Designing a minibinder against a RelE/StbE toxin

A protein surface that combines an exposed strand edge with a hydrophobic helical face asks two things of a binder. Its backbone must offer hydrogen bonds in the geometry the strand dictates, and its side chains must cover the nonpolar patch while accommodating the charges around it. The RelE/StbE replicon stabilization toxin from Methanosarcina presents such a site. Every structure and binding effect described here is predicted by computation, and none is measured.

Target sequence: MKYVRVILTPEAADAYNSLMSKAPESKQEEIILNAFLQKVELLKENVHYGQPIAKKLIPAEYKTRYGITNLFRVELPNFWRMLYTLTAGSSGIEILVLVLDIIDHKKYDRKFGYKK

Starting minibinder, 76 residues: MFSDEELKRFVEKLSKMSDEEARKALRKAGKKMSKRDQLRLVEQARKFAKENPEKRGFGIVNGKAAQFFADGTIEF

Computed backbone of the complex, before any changes:
């Protein structure tokens, strides 16, 4: 039996806070924010909910900054994506879902090196 | 509906509870809080965490509990 913790890095938290601040006056940001929160609940039930990104396709930025060996992608409305990694917590019964980014399509394509 | 002092005191109270107790209290309180008051509570929780780096601030967003830490991380 494992305890699942969902933690946002400071970078992901900045994106989340921006969505949170805009949601009261913007349906678009409200929809994205609500979907993100729903996906967090799904991840607590199944940490492998996201689509795995092949190890060789993981952008070097993530490996250098966070030292990760796995990366998962979750689709959000309006072509936004949530990116997370799985790691063991400090105790042997914890699984950490570490959310690295909550980004729109343009930022996603830039990070993954897609042309144009 | 809620005063700034009431929200500040609530954040201080929540910081002394276990995570389970705090989440239960937040779920109950969230049913009575407008989205504006929830945002105000989050701001108090973030301020509390920055002022007390060894602790965490509990807030609520759209009925979901969240913890805020001095280093900028958030835990749901």
């Amino acid at each position: 039996m494992k305890y699942v913790r969902v933690i946002l890095t400071p970078e992901a938290a900045d994106a989340y806070n921006s969505l949170m601040s805009k949601a009261p006056e913007s349906k678009q940001e409200e929809i994205i924010l609500n979907a993100f929160l729903q996906k967090v609940e799904l991840l607590k039930e199944n940490v492998h909910y996201g689509q795995p990104i092949a190890k060789k396709l993981i952008p070097a930025e993530y490996k250098t900054r966070y030292g990760i060996t796995n990366l998962f992608r979750v689709e959000l409305p309006n072509f936004w994506r949530m990116l997370y990694t799985l790691t063991a917590g400090s105790s042997g019964i914890e699984i950490l879902v570490l959310v690295l980014d909550i980004i729109d399509h343009k930022k996603y394509d830039r990070k993954f090196g897609y042309k144009k | 509906m809620f005063s700034d002092e009431e929200l500040k005191r609530f954040v201080e109270k929540l910081s002394k509870m276990s995570d389970e107790e705090a989440r239960k209290a937040l779920r109950k309180a969230g049913k009575k809080m407008s989205k504006r008051d929830q945002l105000r509570l989050v701001e108090q929780a973030r301020k509390f965490a920055k002022e007390n780096p060894e602790k965490r601030g509990f807030g609520i967003v759209n009925g979901k509990a969240a913890q805020f830490f001095a280093d900028g991380t958030i835990e749901f």

In the starting model, the binder's third strand and its tail run along the target's strand, with backbone hydrogen bonds from binder Ile74 to target Leu8 and from binder Phe76 to target Val6. The Phe76 ring lies among target Leu8, Tyr16, Phe36 and Leu37, while Leu39 and Val42 on the binder's third helix cover target Met20. Each candidate is made from and compared with the reference, the best design so far, which at first is this one.

The first candidate carries Q67A, in the binder's second strand, and its predicted affinity is much higher. Neither glutamine nor alanine holds a contact with the target here. Elsewhere, binder Arg46, Lys64 and Ile74 gain packing against target Asn17, Leu37 and Leu8 respectively, while binder Glu75 loses its packing against Arg5. The smaller side chain may let the binder settle differently. This candidate becomes the reference.

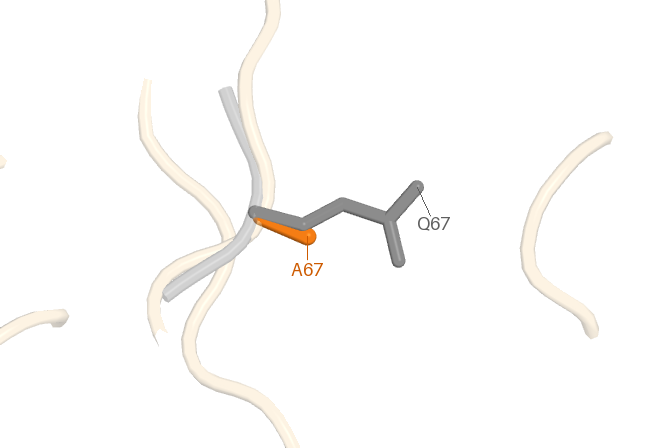
Q67A, with the old side chain gray and the new one orange; target residues, blue in close-ups, are too distant to be drawn here. Throughout, dashed lines are the polar contacts of just the one model drawn; only those that persist from model to model count as bonds in the text.

K35H/V42M, both in the third helix, lowers predicted affinity. Binder Lys35 forms a salt bridge with target Glu30, whereas histidine only grazes Glu30 and Asn34. Methionine at 42 meets target Met20 just as valine does. The lost charge pair, the longer side chain or both could be responsible, and neither mutation is kept.

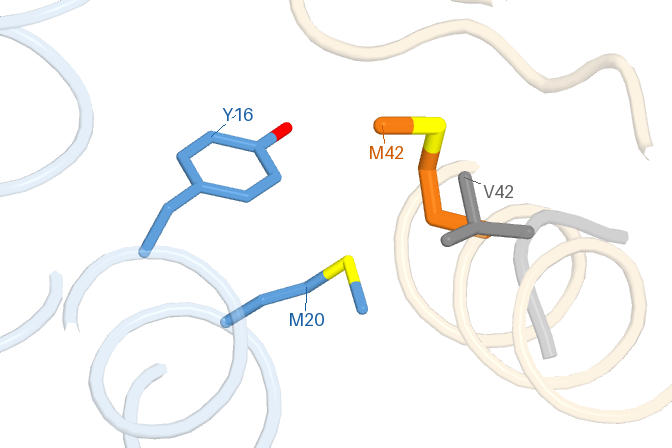
V42M beside target Tyr16 and Met20.

With I74F, in the third strand, predicted affinity falls sharply. Binder Ile74 pairs with the backbone of target Leu8 and fits its side chain against Leu8, Ala13 and Tyr16. The mutant cannot be placed reliably on the target, so its contacts are unknown. A rigid aromatic ring plausibly needs more room than the paired strands allow.

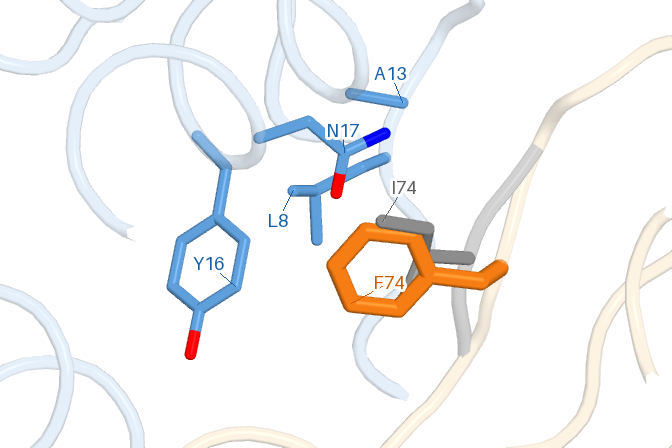
I74F with target Leu8, Ala13, Tyr16 and Asn17.

G72W/E75Q, in the same strand, gives much lower predicted affinity. In the reference, binder Gly72 skims target Thr9, Pro10 and Ala13, and binder Glu75 makes a salt bridge with Arg5 while resting on Ile7. No dependable binding geometry emerges for the candidate. Tryptophan may crowd a close approach, and glutamine removes a complementary charge, but their effects cannot be separated.

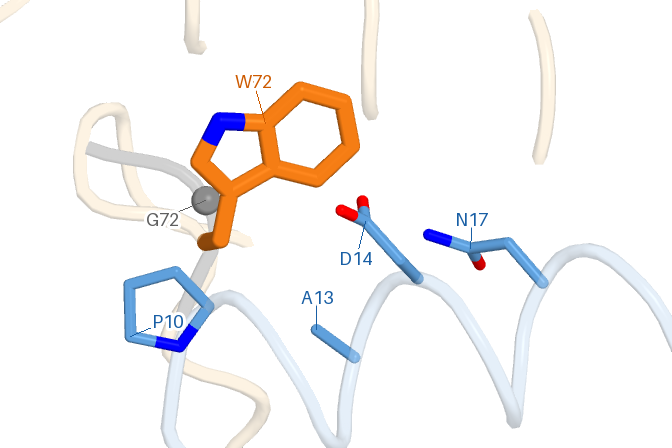
G72W near target Pro10, Ala13, Asp14 and Asn17.

For R46T/I74L, in the third helix and third strand, predicted affinity is again far lower. Threonine at 46 gives up the arginine's contact with target Asn17. Leucine at 74 retains the backbone hydrogen bond and the packing with target Leu8 and Tyr16, but loses Ala13. Isoleucine branches nearer the backbone and generally suits strands better, so shape may matter here, although either mutation could account for the drop.

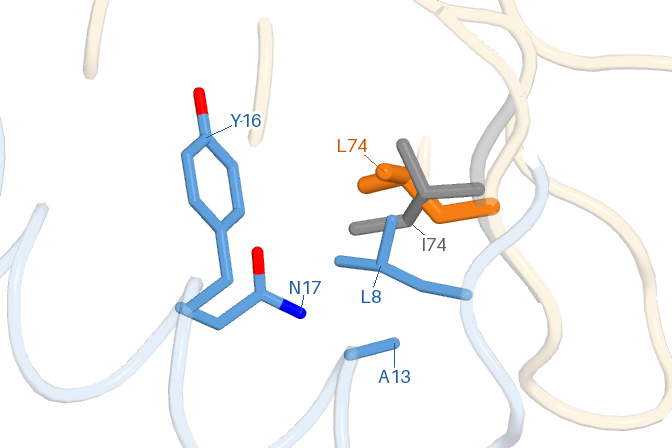
I74L among target Leu8, Ala13, Tyr16 and Asn17.

K35F leaves predicted affinity about the same. On the binder's third helix, the salt bridge to target Glu30 gives way to a ring lying against target Ala23, Pro24 and Leu33. The nonpolar contact may compensate for the charge pair, or neither may contribute much. The reference stays as it is.

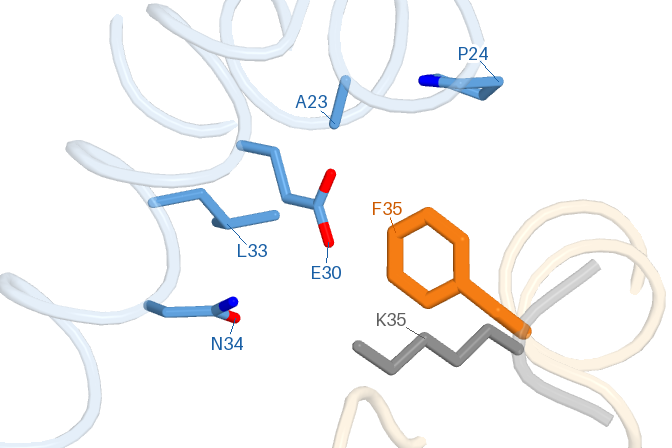
K35F with target Ala23, Pro24, Glu30, Leu33 and Asn34.

T73M, in the third strand, also makes no appreciable difference to predicted affinity. Threonine and methionine both lean on target Pro10. The longer, more hydrophobic side chain finds no new partner and is not carried forward.

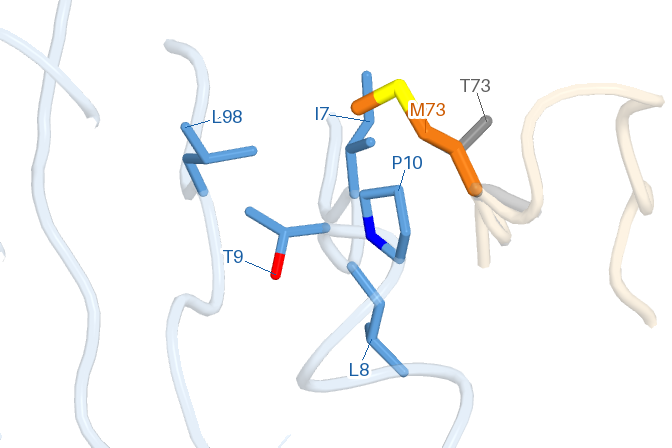
T73M alongside target Ile7, Leu8, Thr9 and Pro10.

With K35S, predicted affinity is essentially unchanged. Serine loses the salt bridge to target Glu30 and puts no lasting contact in its place. This suggests that the bridge is worth little, as is common for surface charge pairs that compete with water. The reference retains Lys35.

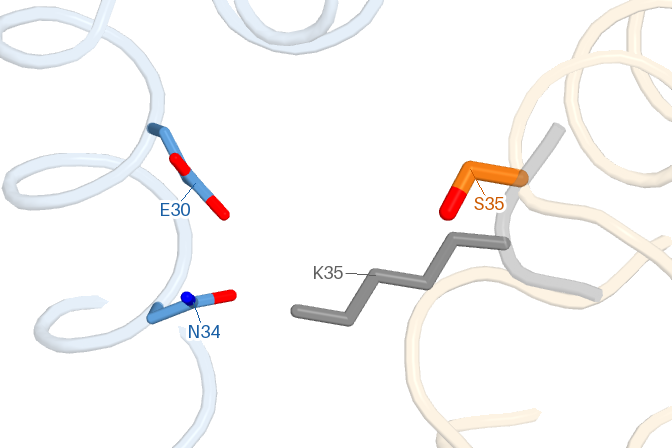
K35S near target Glu30 and Asn34.

L39A, in the third helix, brings a large fall in predicted affinity. The reference's Leu39 covers target Met20 and Pro24, and alanine is too short to hold either. Binder Val42 loses its contact with Met20 as well, so the leucine appears to help seat this stretch of helix on the hydrophobic patch.

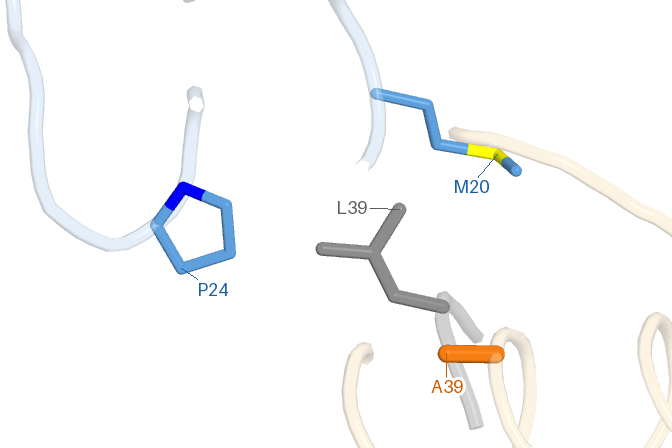
L39A opposite target Met20 and Pro24.

The third-strand pair G72R/E75W has much lower predicted affinity than the reference. It puts a long side chain where glycine sits close to target Pro10 and Ala13, and removes the carboxylate that pairs with target Arg5. The modelled complex is too uncertain to show new contacts, so crowding and lost charge attraction remain only possible explanations.

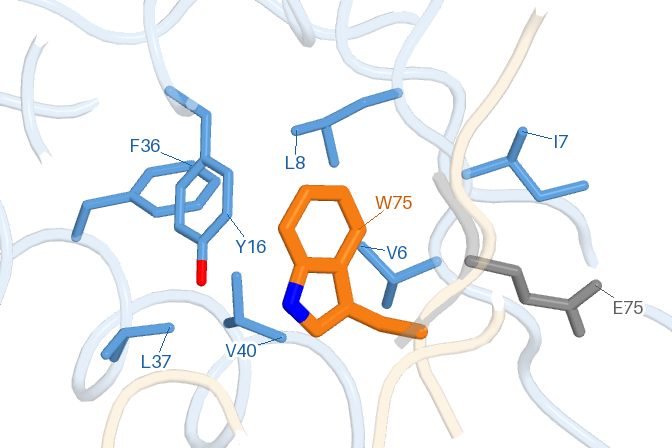
E75W, with the candidate laid onto the reference's pose, near target Val6, Ile7, Leu8 and Tyr16.

After F10L, in the binder's first helix, predicted affinity stays about level. Neither side chain engages the target steadily, and one hydrophobic residue seems an adequate substitute for the other. The mutation is not adopted.

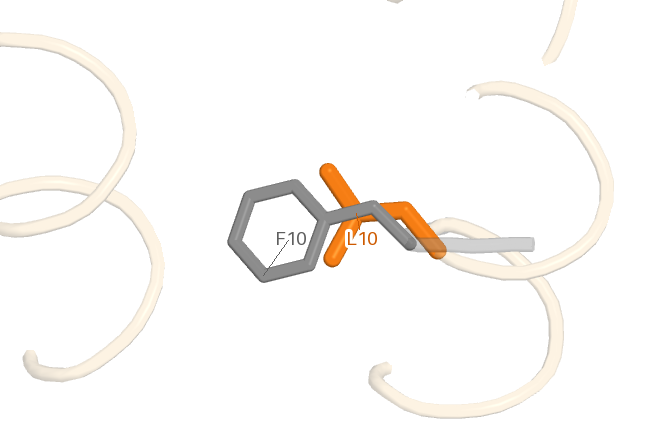
F10L, with no target residue near enough to be drawn.

L39P makes predicted affinity much lower. Proline loses the leucine's contacts with target Met20 and Pro24, and the disturbance spreads along the helix: binder Lys35, Val42 and Arg46 let go of Glu30, Met20 and Asn17 respectively. New packing between binder Asn62 and target Leu37 does not compensate. Proline lacks the backbone NH that a helix uses for hydrogen bonding, so distortion probably adds to the lost packing.

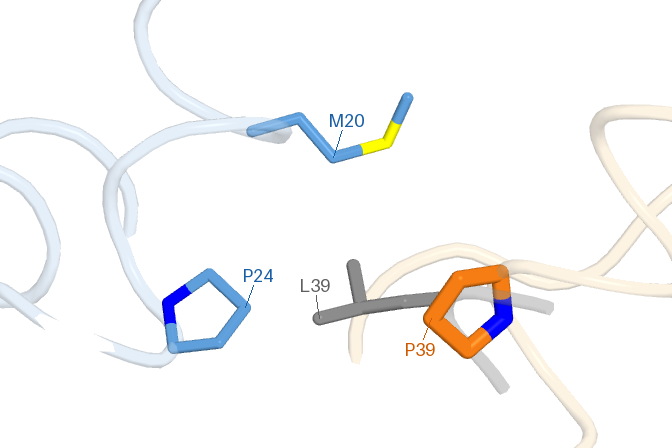
L39P with target Met20 and Pro24.

Predicted affinity also drops steeply with L39R. Arginine still reaches target Pro24 but leaves Met20. Binder Val42 and Arg46 lose their hold on Met20 and Asn17, although binder Val61 gains contact with Tyr16. Length alone seems insufficient here, since a charged group is a poor cover for a methionine.

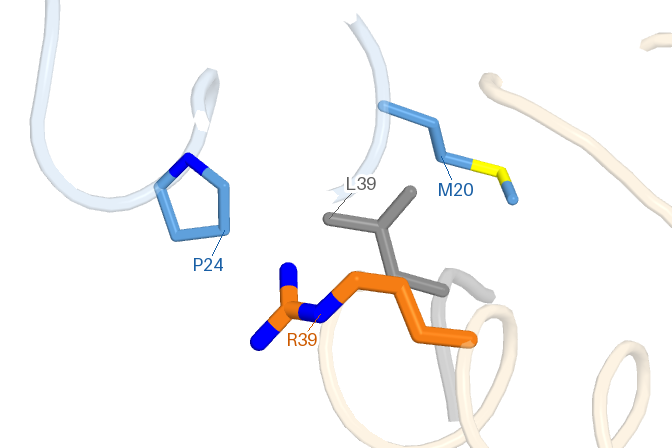
L39R beside target Met20 and Pro24.

I74F/E75W yields far lower predicted affinity. It replaces both the isoleucine nestled against target Leu8, Ala13 and Tyr16 and the glutamate paired with target Arg5, and no trustworthy placement of the binder results. Because I74F alone already causes a large loss, this says little about tryptophan at 75.

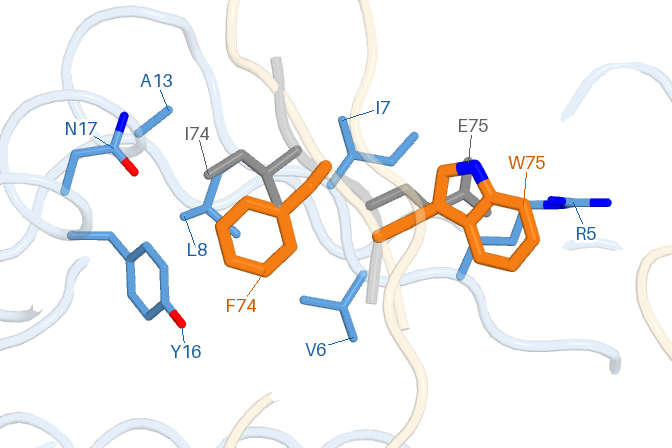
I74F/E75W with target Arg5, Ile7, Leu8, Ala13 and Tyr16.

With R36Y/L39W, both in the third helix, predicted affinity is much lower. Binder position 36 has no persistent target contact before or after. Tryptophan at 39 keeps target Met20 but loses Pro24. The contacts point to a poor fit of the bulky ring, though the mutation is not tested alone.

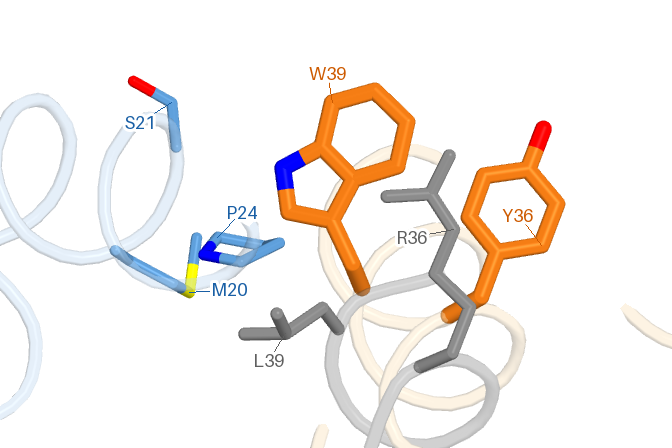
R36Y/L39W near target Met20, Ser21 and Pro24.

V42A, in the third helix, makes predicted affinity much higher. Alanine preserves the valine's contact with target Met20, while binder Phe68 now reaches Met20 too, and binder Val61 and Asn62 gain packing against target Leu33 and Asn34 respectively. Trimming the side chain probably lets the surfaces close together, which would also fit the loss seen with K35H/V42M. This candidate, carrying Q67A/V42A, becomes the reference.

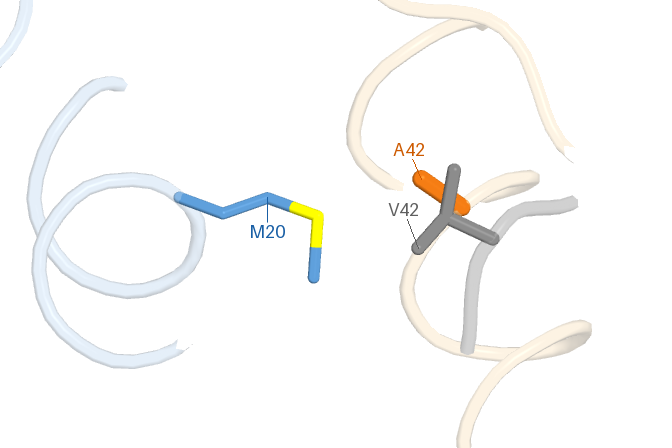
V42A next to target Met20.

R36S has little effect on predicted affinity. In the new reference, binder Arg36 forms a salt bridge with target Glu25. Serine makes no regular contact, and the packing of binder Val61 and Asn62 against Leu33 and Asn34 disappears too. These interactions seem dispensable, which hints that the gain from V42A owes more to the fit around Met20. Arg36 stays.

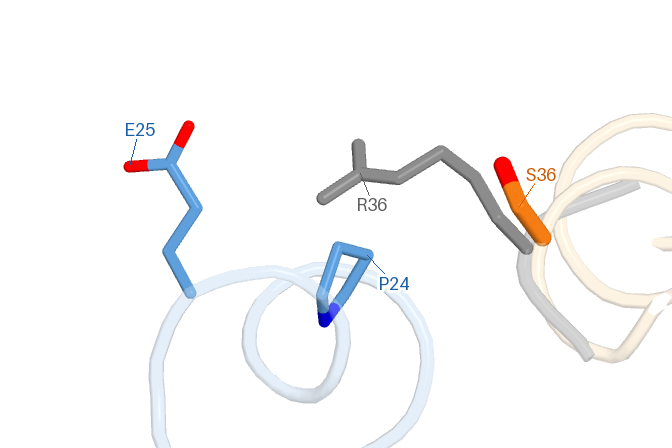
R36S beside target Pro24 and Glu25.

K35F/K64V, in the third helix and second strand, gives higher predicted affinity. Phenylalanine at 35 trades the salt bridge with target Glu30 for packing against Glu30 and Asn34. Valine at 64 touches target Leu37 and Glu41, as lysine does, and binder Val61 loses contact with Leu33. Valine favors strands and may suit the nonpolar Leu37. However, K35F was neutral on an earlier reference and K64V is never tested alone, so the gain belongs to the pair. Both are kept.

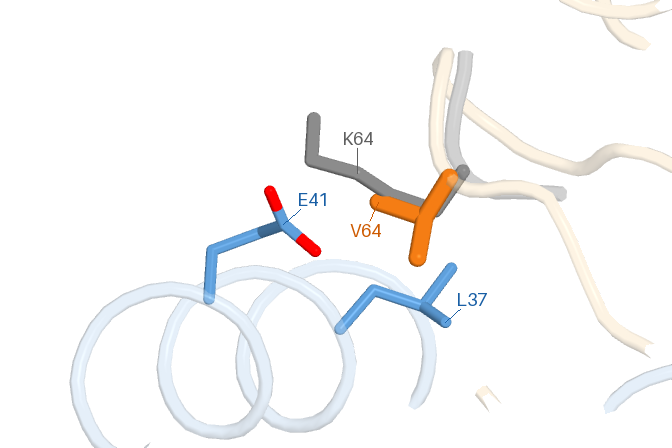
K64V with target Leu37 and Glu41.

This candidate is the best overall. It carries K35F/V42A/K64V/Q67A, its interface is modelled with confidence, and its predicted affinity is much higher than that of the starting design.

Final sequence: MFSDEELKRFVEKLSKMSDEEARKALRKAGKKMSFRDQLRLAEQARKFAKENPEKRGFGIVNGVAAAFFADGTIEF

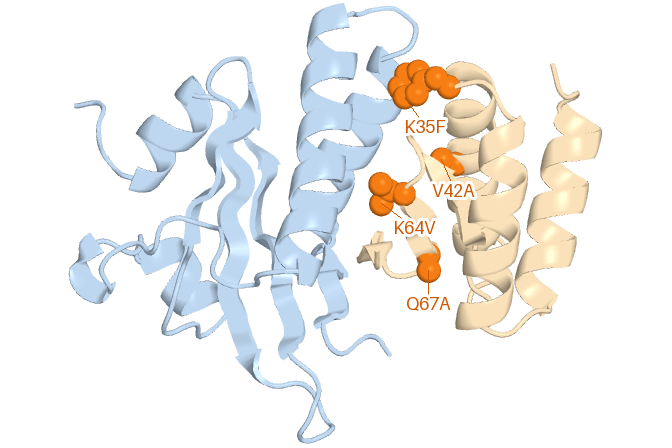
The whole final complex, with the target pale blue, the binder pale orange and the side chains that differ from the start as orange spheres.

The predictions favor a binder that pairs with the target's strand edge and fits closely around target Met20. Along the strand, binder Ile74 and Phe76 supply backbone hydrogen bonds and hydrophobic packing, although Phe76 is never varied. Isoleucine is the preferred residue at 74, and phenylalanine there is strongly disfavored. Glycine at 72, glutamate at 75 facing target Arg5, and arginine at 46 against target Asn17 are prudent to keep, with the caution that each is changed only in double mutants.

On the binder's helix, the predictions favor leucine at 39, spanning target Met20 and Pro24, and a small alanine at 42. They also favor alanine at 67, outside direct contact, and phenylalanine at 35 together with valine at 64. The salt bridges from binder positions 35 and 36 appear expendable. The changes to avoid are added bulk where the surfaces already meet closely, and any replacement of Leu39 that shortens it, charges it or breaks its helix.